# Minibinder design against bacterial carbamoyl-phosphate synthase (glutamine-hydrolyzing)

Target sequence: MLGICLGHQVVARAFGARTFKLKFGHRGANHPVKDLHTGRVFITSQNHGYAVDPDGLHGGIQVSQVHLNDGTVEGLWHQELPVLTIQYHSEASPGPLDNVYIFDRFLEMVKAHREAR

Starting binder: QKEEAYYTLFKLMYILAKAKSLSISEKRFILRNLSDIGIELVKNETKHKPKKERRRIIKRAKKAEREIRRIILEANQ

Predicted structure:
Amino acid sequence: MLGICLGHQVVARAFGARTFKLKFGHRGANHPVKDLHTGRVFITSQNHGYAVDPDGLHGGIQVSQVHLNDGTVEGLWHQELPVLTIQYHSEASPGPLDNVYIFDRFLEMVKAHREAR
Amino acid sequence: QKEEAYYTLFKLMYILAKAKSLSISEKRFILRNLSDIGIELVKNETKHKPKKERRRIIKRAKKAEREIRRIILEANQ
């Protein structure tokens, strides 16, 4: 399962997190995001006014991506369940390689889940 | 956008119903939160309806949510 934007926030809330209003929002094509698992940094296009507060996350879900300007949550990953989320829309990303990256990360999750069975 | 929320809710319920790596207590917690989110979506969709009709819709949604949660939790005892 890949949860995007509103789906990312639904997953976060399902696992015990809350959302909060960003003072100015994340709007535009210049939002740097880091994948904490790979260390990769990439620029995203975003258009949202609320972010996930990771306090209270429970049940094996982890923060996997963060916004480099303000440290807010940009993605979640479940260690055992096939659940991956991103706050930003991949089709709004500035480059085609950024879209391929998240697709490859999701495929890696699906393959790891199948092997563990 | 609201279609993404409902898709996410049902997909995550399906994953929880099949998951073996989570305890019943963890599943109950997550399913309760999903239920609250689902009722919130119904409340938002019905806020323009007459008050009595809105209450009836919300009551039916809560009853359906409790039944779905009961079925999932019993299947994973």

All structures and outcomes here are computed, not measured, and real binding may differ.

## Around target Phe15 and Arg13

Q: Round 1 gives the binder glutamate in place of Leu12, which rests on target Met1 and Phe15, and phenylalanine in place of Leu22, a loop residue against target Leu81. Can this variant out-bind the starting baseline?

A: No, it is predicted to fall far short, with no reliable pose. Burying a charge among nonpolar groups is a plausible cause, though Phe22 may contribute.

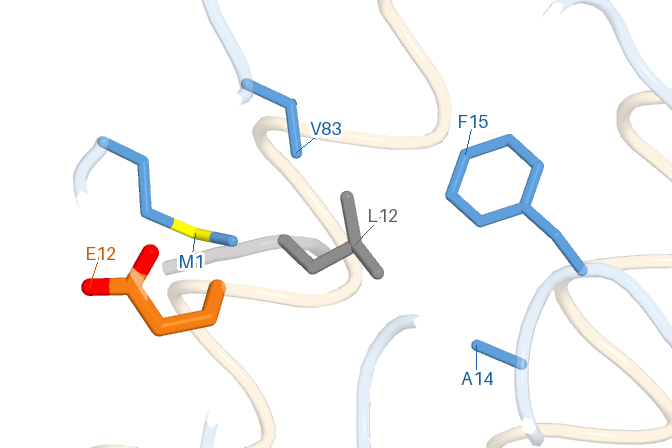
Glutamate in place of Leu12, overlaid on the earlier pose near target Met1 and Phe15, with the old side chain gray, the new orange and target residues blue. The close-ups each come from a single predicted structure, whose polar contacts are dashed; the text goes by what most predictions agree on, which may be fewer bonds.

Q: Round 2 puts methionine in place of Gln1, which grazes target Leu6 and His89, and serine in place of Glu40, which forms a salt bridge with target Arg13. Is this tolerated without loss of affinity?

A: No, predicted affinity drops, and the binder's placement becomes uncertain. Serine is short and uncharged, so losing the salt bridge probably matters.

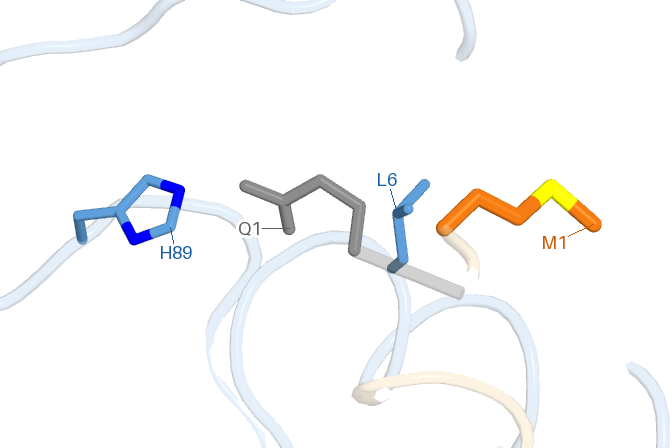
Methionine in place of Gln1, with target Leu6 and His89.

Q: Round 3 tries lysine in place of Leu12 (on target Met1 and Phe15), valine in place of Ser21 (on target Glu80) and tryptophan in place of Phe29 (on target Gly16 and His58). Does complementarity improve?

A: No, modelled binding worsens sharply, and no convincing complex emerges. Position 12 may dislike either charge, although the other mutations could also be responsible.

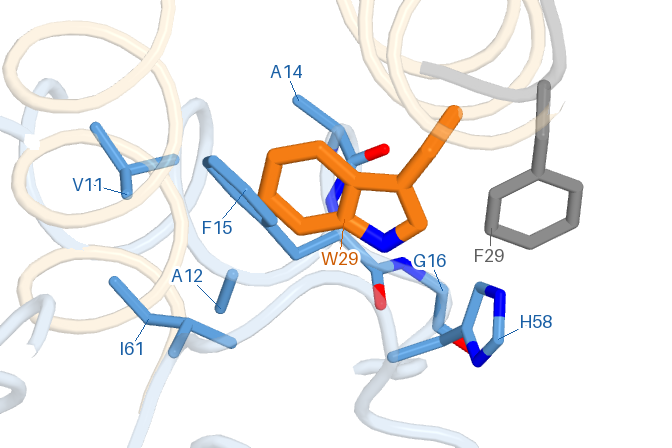
Tryptophan in place of Phe29, overlaid on the earlier pose near target Phe15, Gly16 and His58.

## Target Met1, Ala14 and their surroundings

Q: Round 4 brings serine in place of Lys11 (on target Met1), asparagine in place of Lys18 (no lasting contact) and threonine in place of Glu26 (brushing target His58 and Gly59). How would this binder fare?

A: Likely better than the baseline, which it replaces. The mutated positions keep their contact patterns, while binder Phe29 gains target Phe15. Small serine may sit more easily beside the target's Met1, but its contribution is not isolated.

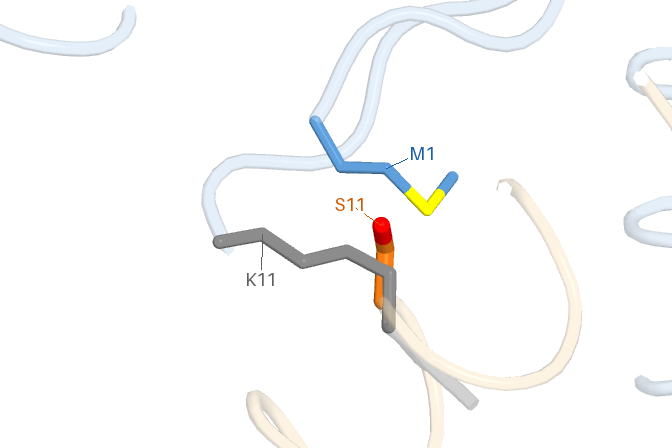
Serine in place of Lys11, with target Met1.

Q: Round 5 has tryptophan in place of Gln1 and histidine in place of Glu4, both lightly touching around target Leu6, plus tryptophan in place of Asn33, which hydrogen-bonds to the backbone of target Ala14. A help, a hindrance, or neither?

A: A large predicted hindrance, leaving no trustworthy pose. A bulky ring probably cannot reproduce asparagine's close approach to the target backbone.

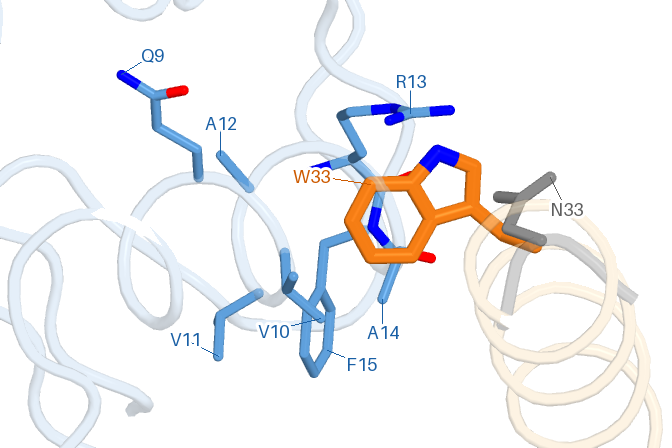
Tryptophan in place of Asn33, overlaid on the earlier pose near target Arg13 and Ala14.

Q: Round 6 uses glycine in place of Ser21 (now hydrogen-bonded to target Glu80), phenylalanine in place of Leu22 (on target Leu81) and tyrosine in place of Phe29 (on target Phe15, Gly16 and His58). Would binding be weaker or stronger?

A: Much weaker, the prediction suggests, and the pose is unresolved. Glycine removes the hydrogen-bonding hydroxyl, and the larger side chains may crowd their sites.

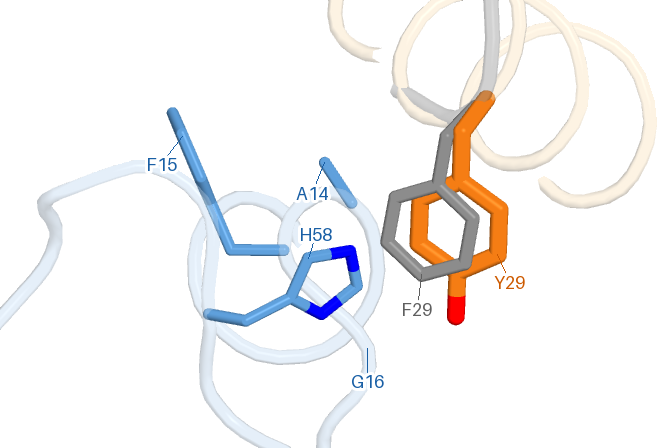
Tyrosine in place of Phe29, with target Phe15, Gly16 and His58.

Q: Round 7 places tyrosine in place of Leu12 (on target Phe15), and methionines in place of Asn33 and Leu34 (both on target Ala14). Can this variant out-bind the baseline?

A: No, it is expected to lag far behind and finds no dependable placement. Methionine cannot supply Asn33's hydrogen bond, and tyrosine may be too large at position 12.

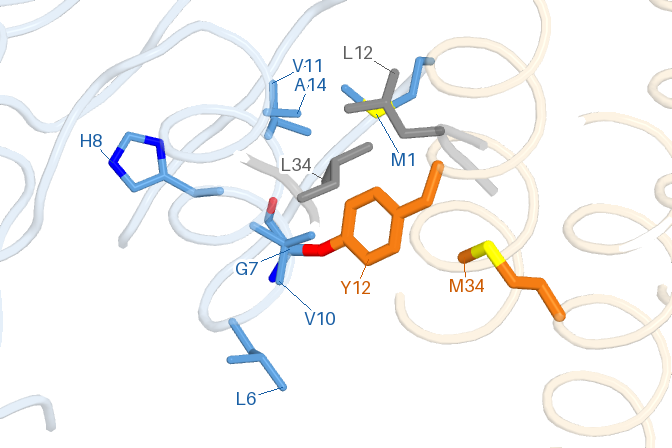
Tyrosine in place of Leu12 and methionine in place of Leu34, with target Met1, Val10, Val11 and Ala14.

## The binder's first helix and the interface rim

Q: Round 8 introduces alanine in place of Glu4 (skimming target Ile4 to Gly7 and His89), leucine in place of Ser11 (on target Met1) and tryptophan in place of Leu16 (grazing target Leu81). Is affinity preserved?

A: No, much of the predicted affinity is lost, and docking is uncertain. Added bulk at 11 or 16 may disturb how the helix lies.

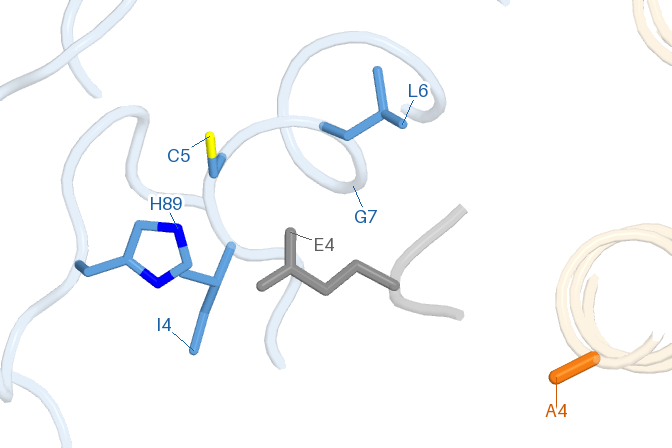
Alanine in place of Glu4, overlaid on the earlier pose near target Leu6, Gly7 and His89.

Q: Round 9 tries aspartate in place of Gln1 (brushing target Leu6), isoleucine in place of Leu9 (brushing target Val10) and leucine in place of Gly38 (no lasting contact). Does the fit improve?

A: Yes, predicted binding improves, and this becomes the baseline. These positions touch no more than before, but binder Ala19 now meets target Leu81. Replacing glycine may steady the second helix, and aspartate generally suits a helix's start.

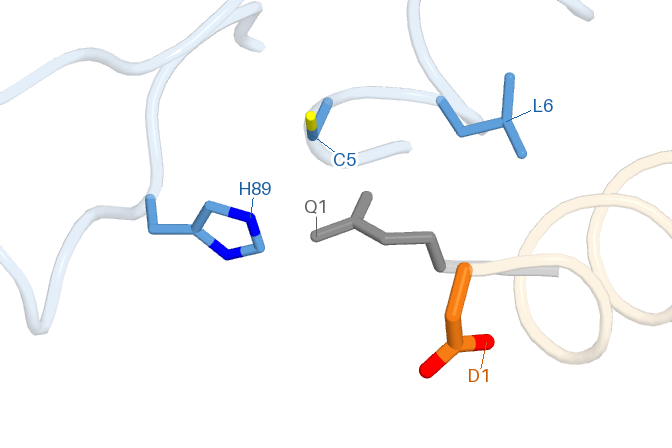
Aspartate in place of Gln1, with target Cys5, Leu6 and His89.

Q: Round 10 puts leucine in place of Lys2, which just reaches target Leu6, and lysine in place of Ala17, which has no regular target partner. How would this binder fare?

A: Likely better than the baseline, so both mutations carry forward. Neither new residue steadily touches the target, so contacts leave the gain unexplained.

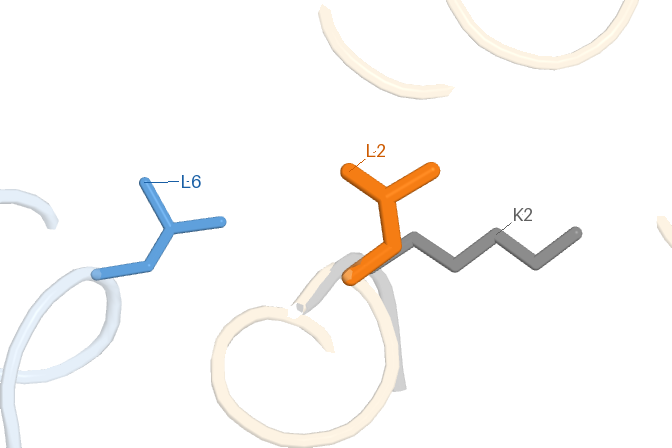
Leucine in place of Lys2, with target Leu6.

Q: Round 11 has tyrosine in place of Phe10 and, in the third helix, lysine in place of Glu67; neither original holds a target contact. What is the verdict for binding?

A: A predicted help, making a new baseline. Both positions stay off the target, while binder Ala5 loses target Leu6 and binder Leu12 loses target Phe15. These contact changes do not explain the gain.

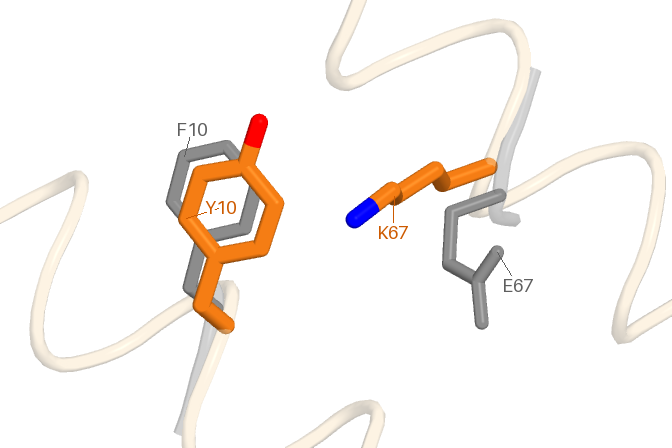
Tyrosine in place of Phe10 and lysine in place of Glu67, with no target residue close enough to draw.

## The nonpolar center

Q: Round 12 brings glutamate in place of Ser11 (on target Met1) and alanine in place of Leu12 (on target Met1 and Val11). Weaker or stronger?

A: Far weaker, most likely. Both new residues touch target Met1, but Ala12 misses target Val11. Binder Ile15 loses target Pro82 and binder Ile37 loses target Ala14, though binder Ala5 regains target Leu6. Taken with earlier rounds, this suggests position 12 needs leucine's size as well as its nonpolar character.

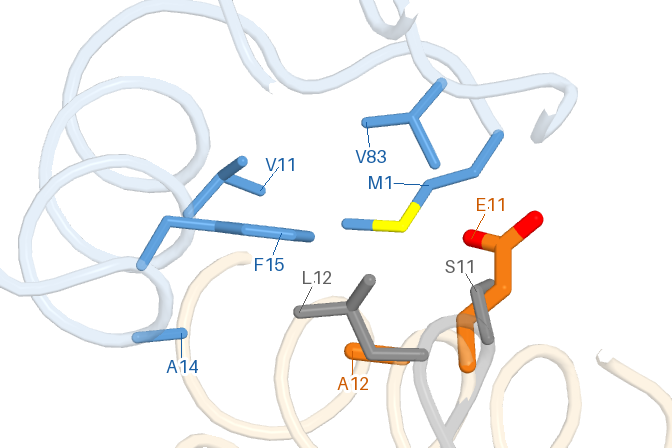
Alanine in place of Leu12 and glutamate in place of Ser11, with target Met1, Val11 and Phe15.

Q: Round 13 uses valine in place of Leu16 (grazing target Leu81) and threonine in place of Ile30 (on target Ala14 and Phe15). Can it out-bind the baseline?

A: No, it falls far short in the prediction. Val16 loses contact, Thr30 keeps its partners, and neighboring packing shifts. Threonine may be too polar for this patch, and both replacements tend to favor helices less.

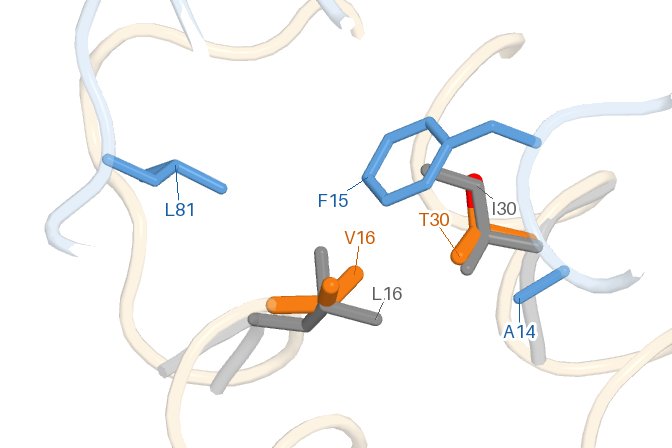
Threonine in place of Ile30 and valine in place of Leu16, with target Ala14, Phe15 and Leu81.

Q: Round 14 tries phenylalanine in place of Ile30 (on target Ala14 and Phe15) and aspartate in place of Glu40 (paired with target Arg13). Is this tolerated?

A: No, computed affinity drops steeply, although Asp40 retains the salt bridge. Phe30 trades target Ala14 for Gly59, binder Leu22 loses target Leu81, and binder Phe29 loses target Gly16. The ring may push its neighbors aside, or the shorter acid may strain the pose.

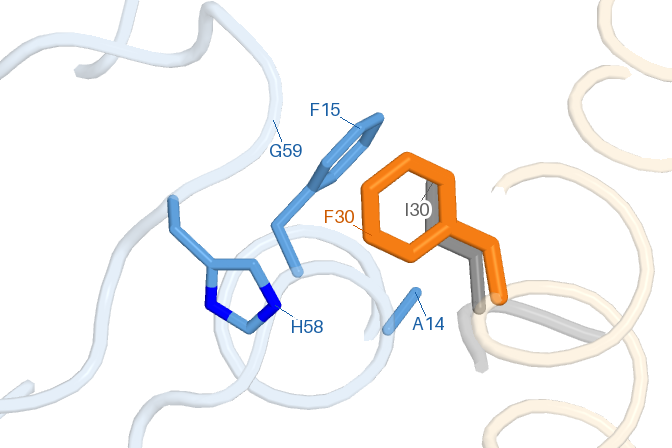
Phenylalanine in place of Ile30, with target Ala14, Phe15, His58 and Gly59.

## The loop at target Glu80 and Leu81

Q: Round 15 puts isoleucine in place of Leu16 (grazing target Leu81) and arginine in place of Ser21 (hydrogen-bonded to target Glu80). Does complementarity improve?

A: No, modelled binding worsens, despite some added packing along the first helix. Ile16 still grazes its partner. Arg21 touches target Glu80 without a hydrogen bond or salt bridge, so a short hydroxyl seems better placed than a long positive side chain.

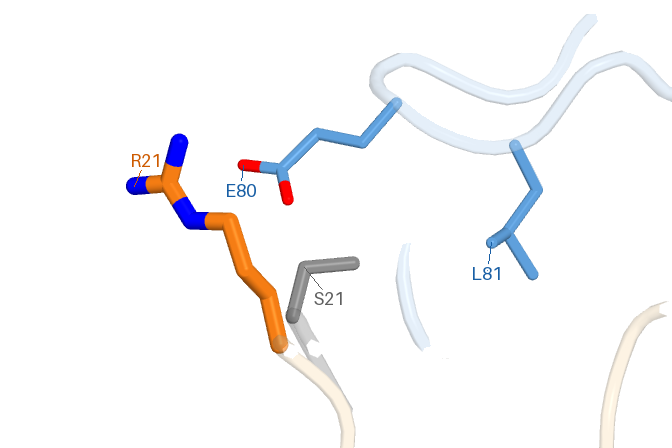
Arginine in place of Ser21, with target Glu80 and Leu81.

Q: Round 16 has lysine in place of Glu4 (now against target Leu6) and proline in place of Leu22 (on target Leu81). How would this binder fare?

A: Likely worse than the baseline. Lys4 holds no steady contact, and Pro22 only brushes target Gly59 and Leu81. Binder Leu12 also trades target Met1 for Phe15. Looser packing at both mutated sites probably contributes.

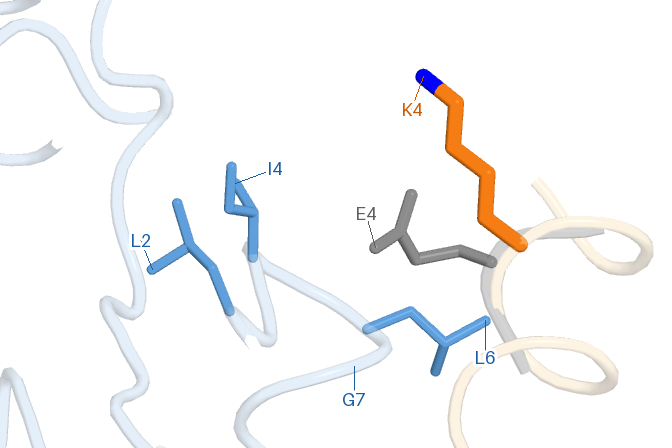
Lysine in place of Glu4, with target Ile4, Leu6 and Gly7.

## What the target wants

The best design comes from round 11 and also carries the mutations of rounds 4, 9 and 10. It is predicted to bind far better than the start, with a confidently modelled interface.

Its sequence: DLEEAYYTIYSLMYILKNAKSLSISTKRFILRNLSDILIELVKNETKHKPKKERRRIIKRAKKAERKIRRIILEANQ

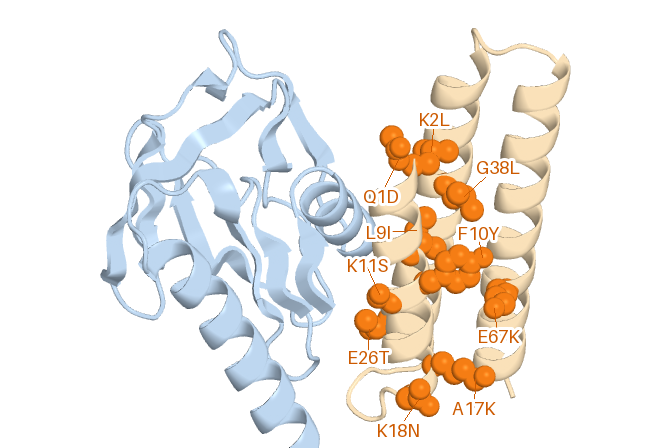
The final complex, target pale blue and binder pale orange, with side chains that differ from the start as orange spheres.

The predictions favor medium-sized aliphatic residues at the center: binder Leu12 against target Met1 and Val11, Ile15 and Leu22 against target Leu81, and Ile30, Leu34 and Ile37 around target Ala14. Binder Phe29 covers target Gly16 and His58, small Thr8 and Ser11 lie on target Met1, and Glu4 rests on target Leu6.

They also favor keeping the polar anchors: binder Ser21 to target Glu80, Asn33 to the backbone of target Ala14, and Glu40 to target Arg13.

Changes to avoid appear to include charged, much smaller or aromatic residues at binder position 12, larger rings at 29, reshaping 22 or 30, and replacing the anchors. The predicted gains come mostly from mutations at the rim or away from the target. Since no mutation is tested alone, each position's role remains an inference.